The binder covers a surface of the FCP1 homology domain-containing protein from Hydrogenophaga sp. where helices and adjoining loops present aromatic and aliphatic side chains among acidic ones. The starting design is a 67-residue minibinder that meets this surface with two helices. All structures and binding outcomes described here are computed, and none has been checked by experiment.

Target sequence: MRALKGELCQAEKRRLGGPMDESAKEESPLNLLPLPLVTVFLDFDGVLHPLGAPTERLFERADVLELTLKELPNVEVVVSSTWAAYHSLAHIREFLEVWPTLYERVVGVTAQCRQLPSHYPEVPSRETQCRDWLIANKRSLLHWCAIDDERLNFLTHERVIYTNSKKGFTACDAHRLRELIHTLRLG

Starting binder sequence: QTDEEEFNEMFKRFKQARREFRRANAAASSDDDDDDDGAGGSSSSRKRYIAMLRRFAKLMQKLMQRR

Computed backbone of the complex, before any changes:
């Protein structure tokens, strides 16, 4: 027979309020820290395939990135390629459907030009395009990195995994990406 | 009109390959062998989709270079 604690049919309130009760007692405070979301800005040409790749080599490195992202929790991808100037986010996602992790993680594209009150739109640097996206989408300016083949696209080089444009994204680049994301999460 | 006709035909083929891939992937969703891409045991629909994706993407790159 239950005691009159049956009036704890607000016990469902207690359960709702109780996520802190026993969990907090049984786990260390460090295990409760959330894994910070990291935003990865992804170029296509020179990254997903060699720069200037013929048809049969397009997307040839995407499998390496797919496997890498499977190992990286709480990572989102934003396309920072000039392909975003000609393709909507929906079309870019259609291109990535065969790589389900990459497909799931892609949440946006950078704006390829800045709308100014002048008569001529500005074409900002790629790093500026990335930072503008972070600000517009209320993302951390502390937890972002990029994968790109062109050093002239960035000034903050320590945040960039630079691929060899003749190869695209390699297993070595994947190792560097995992280490960079780990480092970003410590800061 | 040759460029427009080429685009429309390629886009039609791309959409067909995508439908076949989605159909094969949906059939494989009840399968628990997800250590790979899970192309429903038939890699042919995945291969055809990637082939058409590549051709469509290359056509788009070519058309964009003419602008």
């Amino acid at each position: 027979m239950r005691a009159l604690k049956g009036e704890l049919c607000q016990a469902e309130k207690r359960r709702l309020g109780g996520p802190m009760d026993e969990s907090a007692k049984e786990e260390s405070p460090l295990n409760l820290l959330p894994l910070p979301l990291v935003t990865v800005f992804l170029d296509f040409d020179g990254v997903l395939h060699p720069l200037g790749a013929p048809t049969e080599r397009l997307f040839e490195r995407a499998d390496v990135l797919e496997l890498t992202l499977k190992e990286l929790p709480n990572v989102e991808v934003v396309v920072s390629s000039t392909w975003a100037a000609y393709h909507s986010l929906a079309h870019i996602r259609e291109f990535l459907e065969v790589w389900p992790t990459l497909y799931e993680r892609v949440v946006g594209v950078t704006a390829q030009c800045r709308q100014l009150p002048s008569h001529y739109p500005e074409v900002p640097s790629r790093e500026t395009q990335c930072r503008d996206w972070l600000i517009a989408n209320k993302r951390s300016l502390l937890h972002w990195c990029a994968i790109d083949d062109e050093r002239l696209n960035f000034l903050t080089h320590e945040r960039v995994i630079y691929t060899n444009s003749k190869k695209g994204f390699t297993a070595c680049d994947a190792h560097r990406l995992r280490e960079l994301i780990h480092t970003l999460r410590l800061g | 009109q040759t460029d427009e006709e080429e685009f429309n035909e390629m886009f039609k083929r791309f959409k067909q390959a995508r439908r076949e891939f989605r159909r094969a992937n949906a059939a494989a969703s009840s399968d628990d062998d997800d250590d790979d891409d899970g192309a429903g045991g038939s890699s042919s629909s995945r291969k055809r989709y990637i082939a058409m994706l590549r051709r469509f993407a290359k056509l788009m790159q070519k058309l964009m270079q003419r602008r």

Each candidate is built on the current lead and compared with it, beginning with the starting design.

Candidate 1 changes binder Asp34 to Ile, Tyr49 to Phe and Ala57 to Asp. Following these substitutions, the complex shows greatly impaired predicted binding. No reliable placement of the binder emerges, so only the original contacts can be interpreted. Asp34 lies in a loop without lasting target contact, Tyr49 touches target Val98 and the Glu94 backbone, and Ala57 rests against target Trp83. Burying a carboxylate beside that ring is a plausible cost, although the substitutions are not separated here.

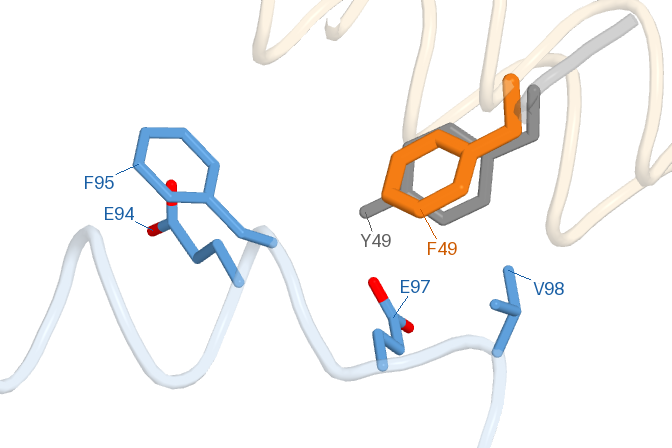
Tyr49 to Phe near target Glu94, Phe95, Glu97 and Val98, with the old side chain in gray, the new one in orange and target residues in blue. Here and below, any dashes link polar atoms that lie close in one sampled model; the text counts only contacts that most of the models share.

Candidate 2 changes Tyr49 to Phe alone. With this substitution, predicted binding comes out stronger than for the current lead. Removing the hydroxyl from this second-helix residue ends its hydrogen bond to the target Glu94 backbone, but the ring stays on Val98 and now also meets Glu97. On the first helix, binder Phe14 gains contact with target Glu94, while Lys15 and Arg18 form new salt bridges to Glu94 and Glu97, respectively. The less polar ring may let both helices settle more favorably. This candidate becomes the lead.

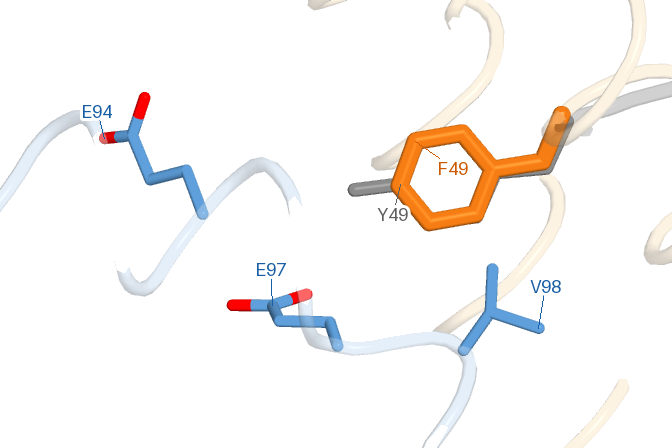
Tyr49 to Phe beside target Glu94, Glu97 and Val98.

Candidate 3 changes Arg46 to Ile and Ala57 to Ser. The pair is flagged for a large loss of predicted affinity. In the lead, Arg46 forms a salt bridge with target Asp63 and touches Val98, and Ala57 lies against target Trp83. The variant cannot be positioned with confidence. Either the lost charge pairing or a hydroxyl in a nonpolar contact could be responsible.

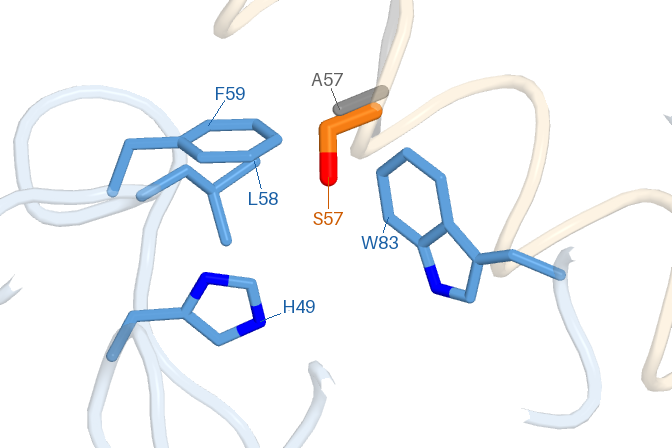
Ala57 to Ser, with the variant overlaid on the earlier design's pose, near target His49, Leu58, Phe59 and Trp83.

Candidate 4 changes Phe21 to Met, Lys58 to Glu and Gln61 to Asn. Following these substitutions, modelled binding is severely impaired. Again no dependable bound arrangement results. In the lead, Phe21 contacts target Val98, Lys58 hydrogen-bonds to the target Ala53 backbone while lying along Pro54, Thr55 and Leu58, and Gln61 hydrogen-bonds to target Asp45. Glutamate cannot replace lysine as a hydrogen-bond donor and brings negative charge to an acidic surface, while asparagine has less reach than glutamine. Either effect, or the loss of the Phe21 ring, may contribute.

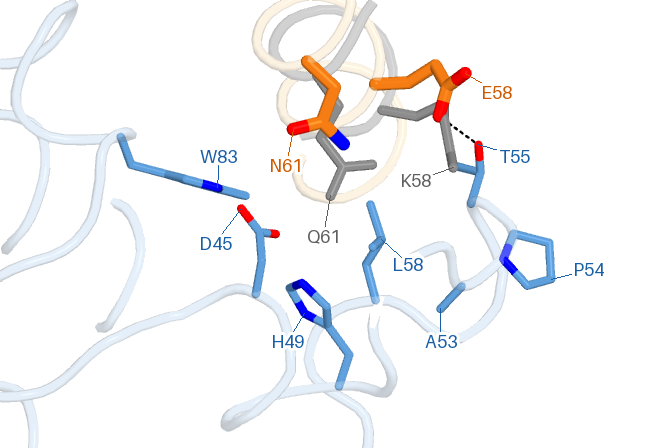
Lys58 to Glu and Gln61 to Asn near target Asp45, Ala53, Pro54, Thr55 and Leu58.

Candidate 5 changes Met60 to Phe. With this substitution, computed binding is about equal to that of the current lead. Met60, on the second helix, touches target Tyr86 and His87, and phenylalanine keeps these neighbors while also reaching Trp83. A ring suits this aromatic cluster chemically, but the added contact brings no clear advantage, and the lead is unchanged.

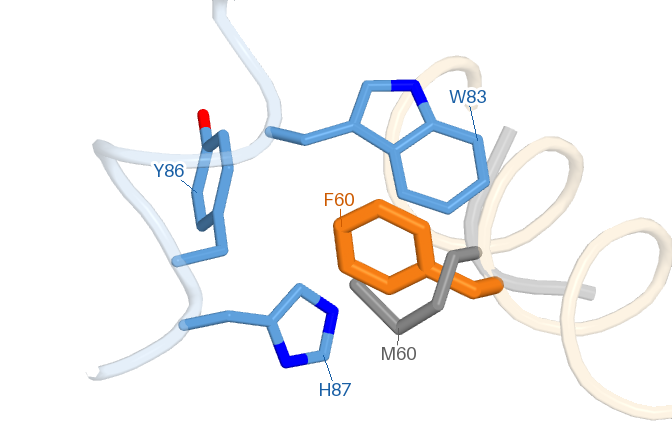
Met60 to Phe beside target Trp83, Tyr86 and His87.

Candidate 6 changes Asn25 to Arg. The prediction flags it as possibly neutral for affinity. Asn25, on the first helix, has no persistent partner, whereas the longer arginine forms a salt bridge with target Glu97. Binder Arg18 and Arg22 already engage that carboxylate, which may limit the value of another charge by itself. The lead stays as it is.

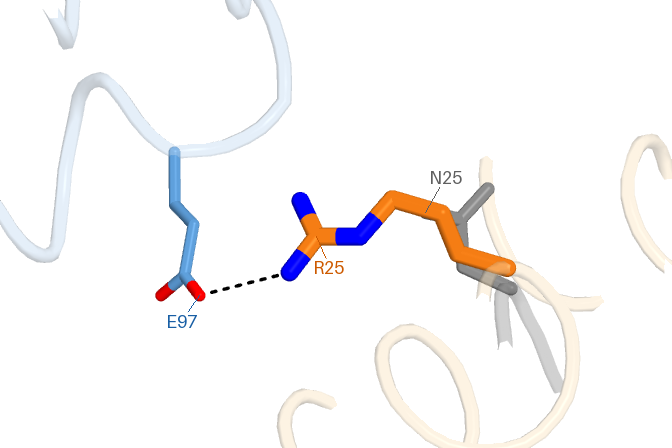
Asn25 to Arg beside target Glu97.

Candidate 7 changes Arg54 to Lys. Following this substitution, the complex shows sharply impaired predicted binding. Arg54, on the second helix, lies against target Thr55, Glu56 and Leu58 and hydrogen-bonds to the backbones of Glu56 and Leu58. Lysine keeps the Glu56 hydrogen bond but loses the one to Leu58 and the packing against Glu56. Elsewhere, binder Arg18 loses its salt bridge to target Glu94, and binder Lys58 parts from target Pro54. Because charge is conserved, the result suggests that this site depends on the broad guanidinium group, which can span neighboring backbone carbonyls.

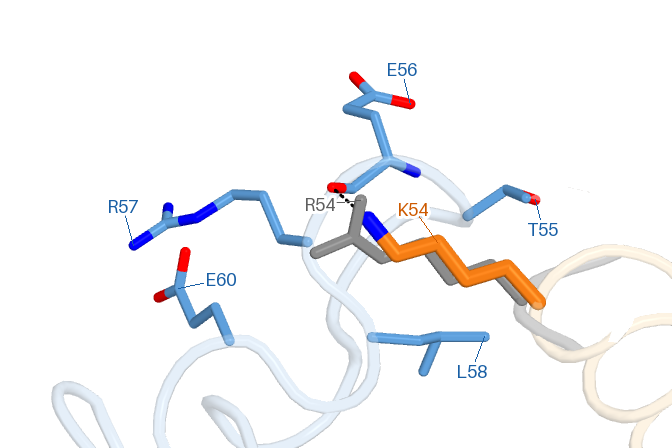
Arg54 to Lys near target Thr55, Glu56, Arg57, Leu58 and Glu60.

Candidate 8 combines Asn25 to Arg with Met60 to Phe. With both present, binding is predicted to be stronger than for the current lead. Arg25 pairs with target Glu97 and Phe60 meets target Trp83, Tyr86 and His87, just as each does alone, although binder Lys58 loses contact with target Pro54. Small benefits on separate helices may add up to a gain that neither shows singly. Both substitutions join Phe49 in the lead.

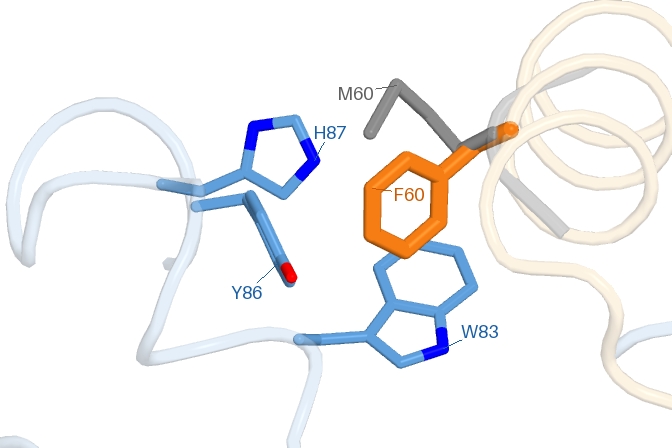
Met60 to Phe among target Trp83, Tyr86 and His87.

Candidate 9 changes Leu63 to Phe. It is flagged as making little difference to expected affinity. Neither side chain, near the end of the second helix, holds contact with the target, which probably explains the indifference. Binder Lys58 regains its contact with target Pro54 without evident benefit, and the substitution is not retained.

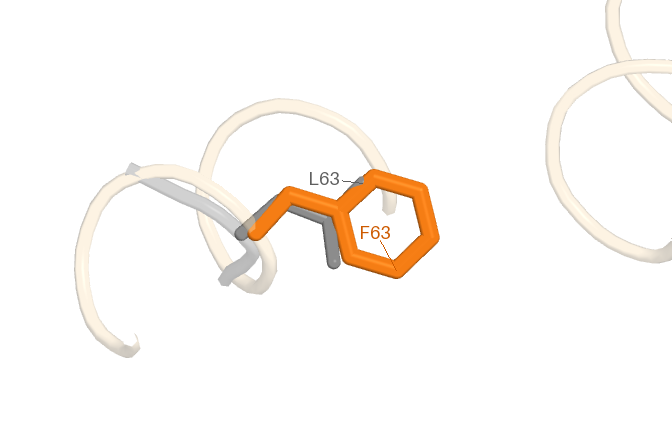
Leu63 to Phe, with no target residue near enough to be drawn.

Candidate 10 changes Ser42 to Leu and Lys58 to Arg. Following these substitutions, computed binding is impaired. Binder position 42 has no stable target partner before or after. Arg58 preserves the lysine's interactions with target Ala53, Thr55 and Leu58, and adds a hydrogen bond to Thr55 and contact with Pro54. These contacts do not explain the decline, and the pair is set aside.

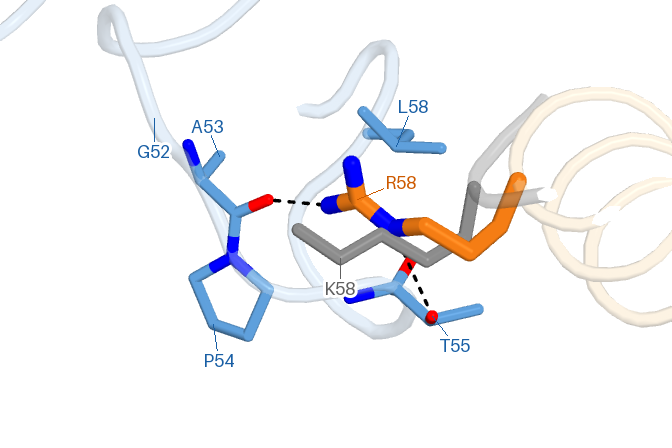
Lys58 to Arg near target Gly52, Ala53, Pro54, Thr55 and Leu58.

Candidate 11 changes Lys58 to Arg, Gln61 to Leu and Lys62 to Arg. With these substitutions, modelled binding comes out stronger than for the current lead. Arg58 again adds a hydrogen bond to target Thr55. Leu61 exchanges the glutamine's hydrogen bond to target Asp45 for nonpolar contact with Leu58 and Trp83, while binder position 62 remains unengaged. Since Arg58 also appears in the preceding, weaker candidate, better burial by Leu61 is a reasonable hypothesis, but no variant isolates it. All three substitutions pass into the lead.

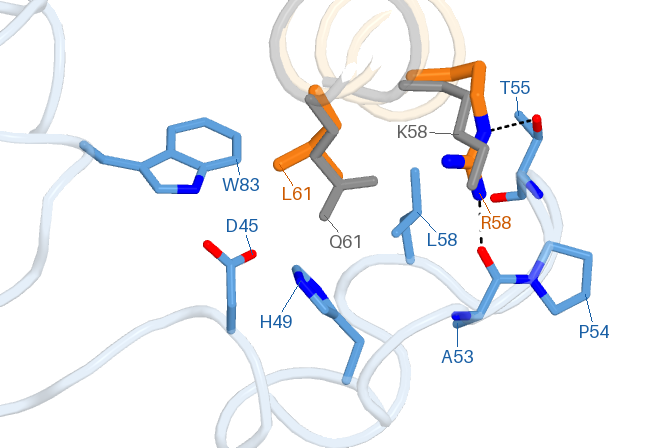
Lys58 to Arg and Gln61 to Leu near target Asp45, Ala53, Thr55, Leu58 and Trp83.

Candidate 12 changes Lys15 to Leu and Phe56 to His. The pair is flagged for a loss of predicted affinity. Leu15 cannot form the lysine's salt bridge with target Glu94 and only grazes that residue. His56 stays on target Phe95 but no longer meets His87. Binder Phe49 gains contact with Phe95, which apparently does not make up for the missing charge, the more polar ring, or both. The lead is retained.

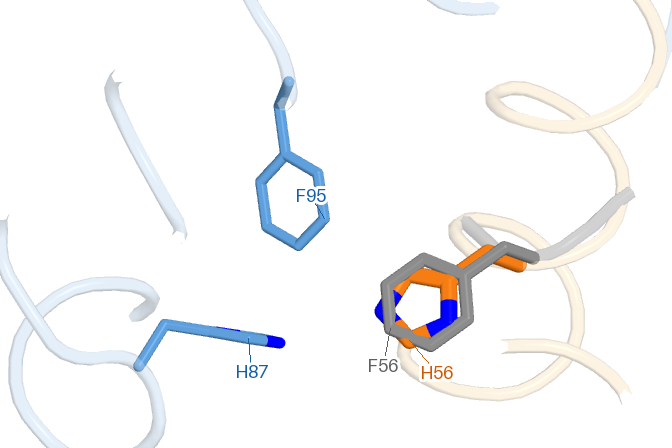
Phe56 to His beside target His87 and Phe95.

Candidate 13 changes Phe14 to His and Lys15 to Arg. Following these first-helix substitutions, predicted binding is greatly impaired. Phe14 lies against target Glu94 and Phe95, whereas histidine stays on Glu94 and hydrogen-bonds to its backbone but leaves Phe95. Arg15, despite its charge, does not reproduce the salt bridge to Glu94. Binder Phe11 and Phe56 also lose contact with target Phe95 and His87, respectively, although binder Ala57 now touches Phe95. The pattern suggests disturbed aromatic packing, with the share of each substitution unresolved.

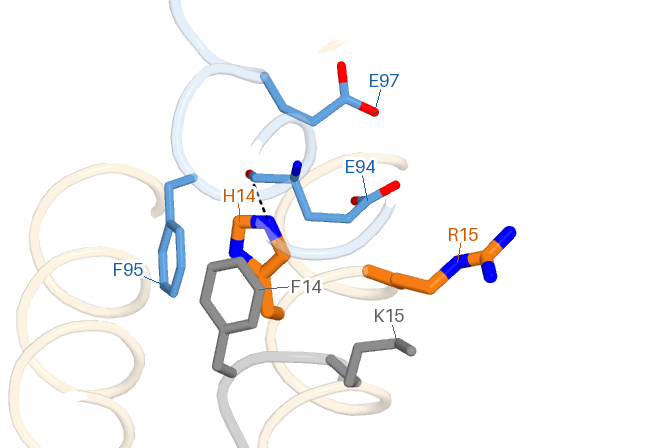
Phe14 to His and Lys15 to Arg near target Glu94, Phe95 and Glu97.

Candidate 14 changes Ala57 to Trp and Leu61 to His. With this pair, computed binding is far weaker than for the current lead. Where alanine touches only target Trp83, tryptophan also reaches target Phe44, His49 and Phe59. His61 stays against Trp83 and hydrogen-bonds to it, but loses target Leu58. On the other helix, binder Phe11 and Lys15 lose their packing against target Phe95 and Glu94, respectively. The bulky indole may wedge the binder out of position despite its added contacts, and polarity at position 61 may also be costly.

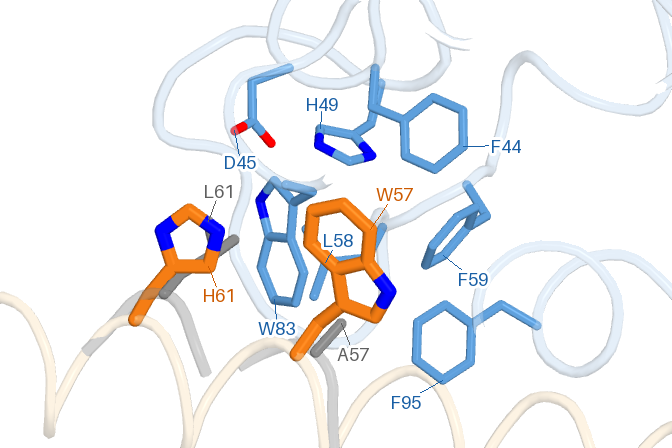
Ala57 to Trp and Leu61 to His near target Phe44, His49, Leu58, Phe59 and Trp83.

Candidate 15 changes Glu20 to Asp. It is flagged as leaving predicted affinity about the same. This first-helix position makes no sustained target contact with either residue, and the shorter side chain keeps the same charge, so little effect would be expected. The lead keeps Glu20.

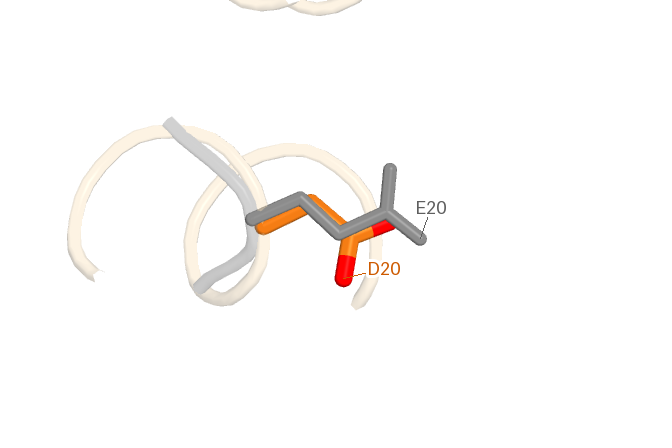
Glu20 to Asp, with no target residue within drawing range.

Candidate 16 changes Arg46 to Gly and Arg58 to Trp. Following these substitutions, modelled binding is essentially unchanged. Gly46 gives up the salt bridge to target Asp63 and only brushes Val98. Trp58 rests on target Thr55 but loses the hydrogen bonds to Ala53 and Thr55 and the contact with Leu58, while binder Phe49 gains contact with target Phe95. These polar interactions therefore seem dispensable or replaceable, which makes Ser57 the likelier, though unproven, cause of the loss in candidate 3. Neither substitution is adopted.

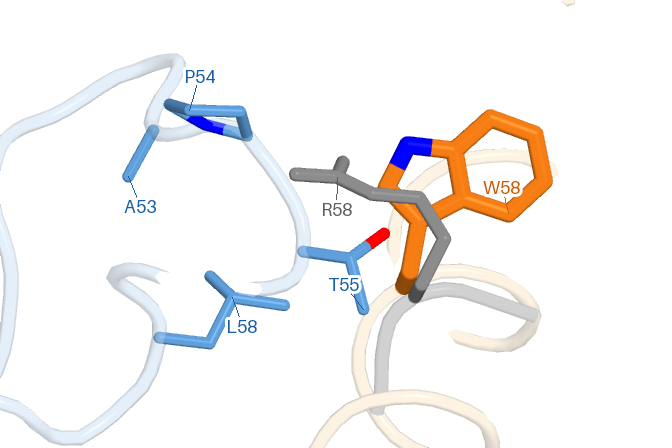
Arg58 to Trp near target Ala53, Pro54, Thr55 and Leu58.

The best design overall is candidate 11, which carries Asn25 to Arg, Tyr49 to Phe, Lys58 to Arg, Met60 to Phe, Gln61 to Leu and Lys62 to Arg. Its predicted binding is far better than that of the starting design, and its interface is modelled with confidence.

Final binder sequence: QTDEEEFNEMFKRFKQARREFRRARAAASSDDDDDDDGAGGSSSSRKRFIAMLRRFARLFLRLMQRR

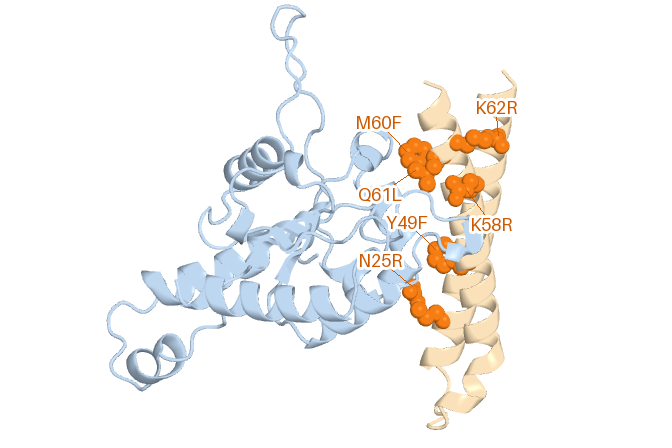
The whole final complex, with the target in pale blue, the binder in pale orange and the side chains that differ from the start as orange spheres.

The predictions favor a binder with a nonpolar core and a basic rim. Phenylalanines at binder positions 11, 14 and 56, together with Leu53, surround target Phe95, while Phe21, Phe49 and Ile50 cover target Val98, with phenylalanine preferred to tyrosine at 49. Around target Trp83, the favored arrangement is a small alanine at 57, an aromatic ring at 60 and a leucine at 61. On the rim, binder Lys15, Arg18, Arg22 and Arg25 complement target Glu94 and Glu97, with Arg25 and Phe60 showing a benefit only together. The clearest single requirement is arginine at 54, which bonds to the target backbone at Glu56 and Leu58.

Binder positions 46 and 58 appear more tolerant, and the changes tried at 20 and 63 matter little. The predictions disfavor lysine at 54 and, on the less direct evidence of combined substitutions, polar or bulky residues at 57, histidine at 14, 56 or 61, negative charge at 58 and replacement of Lys15.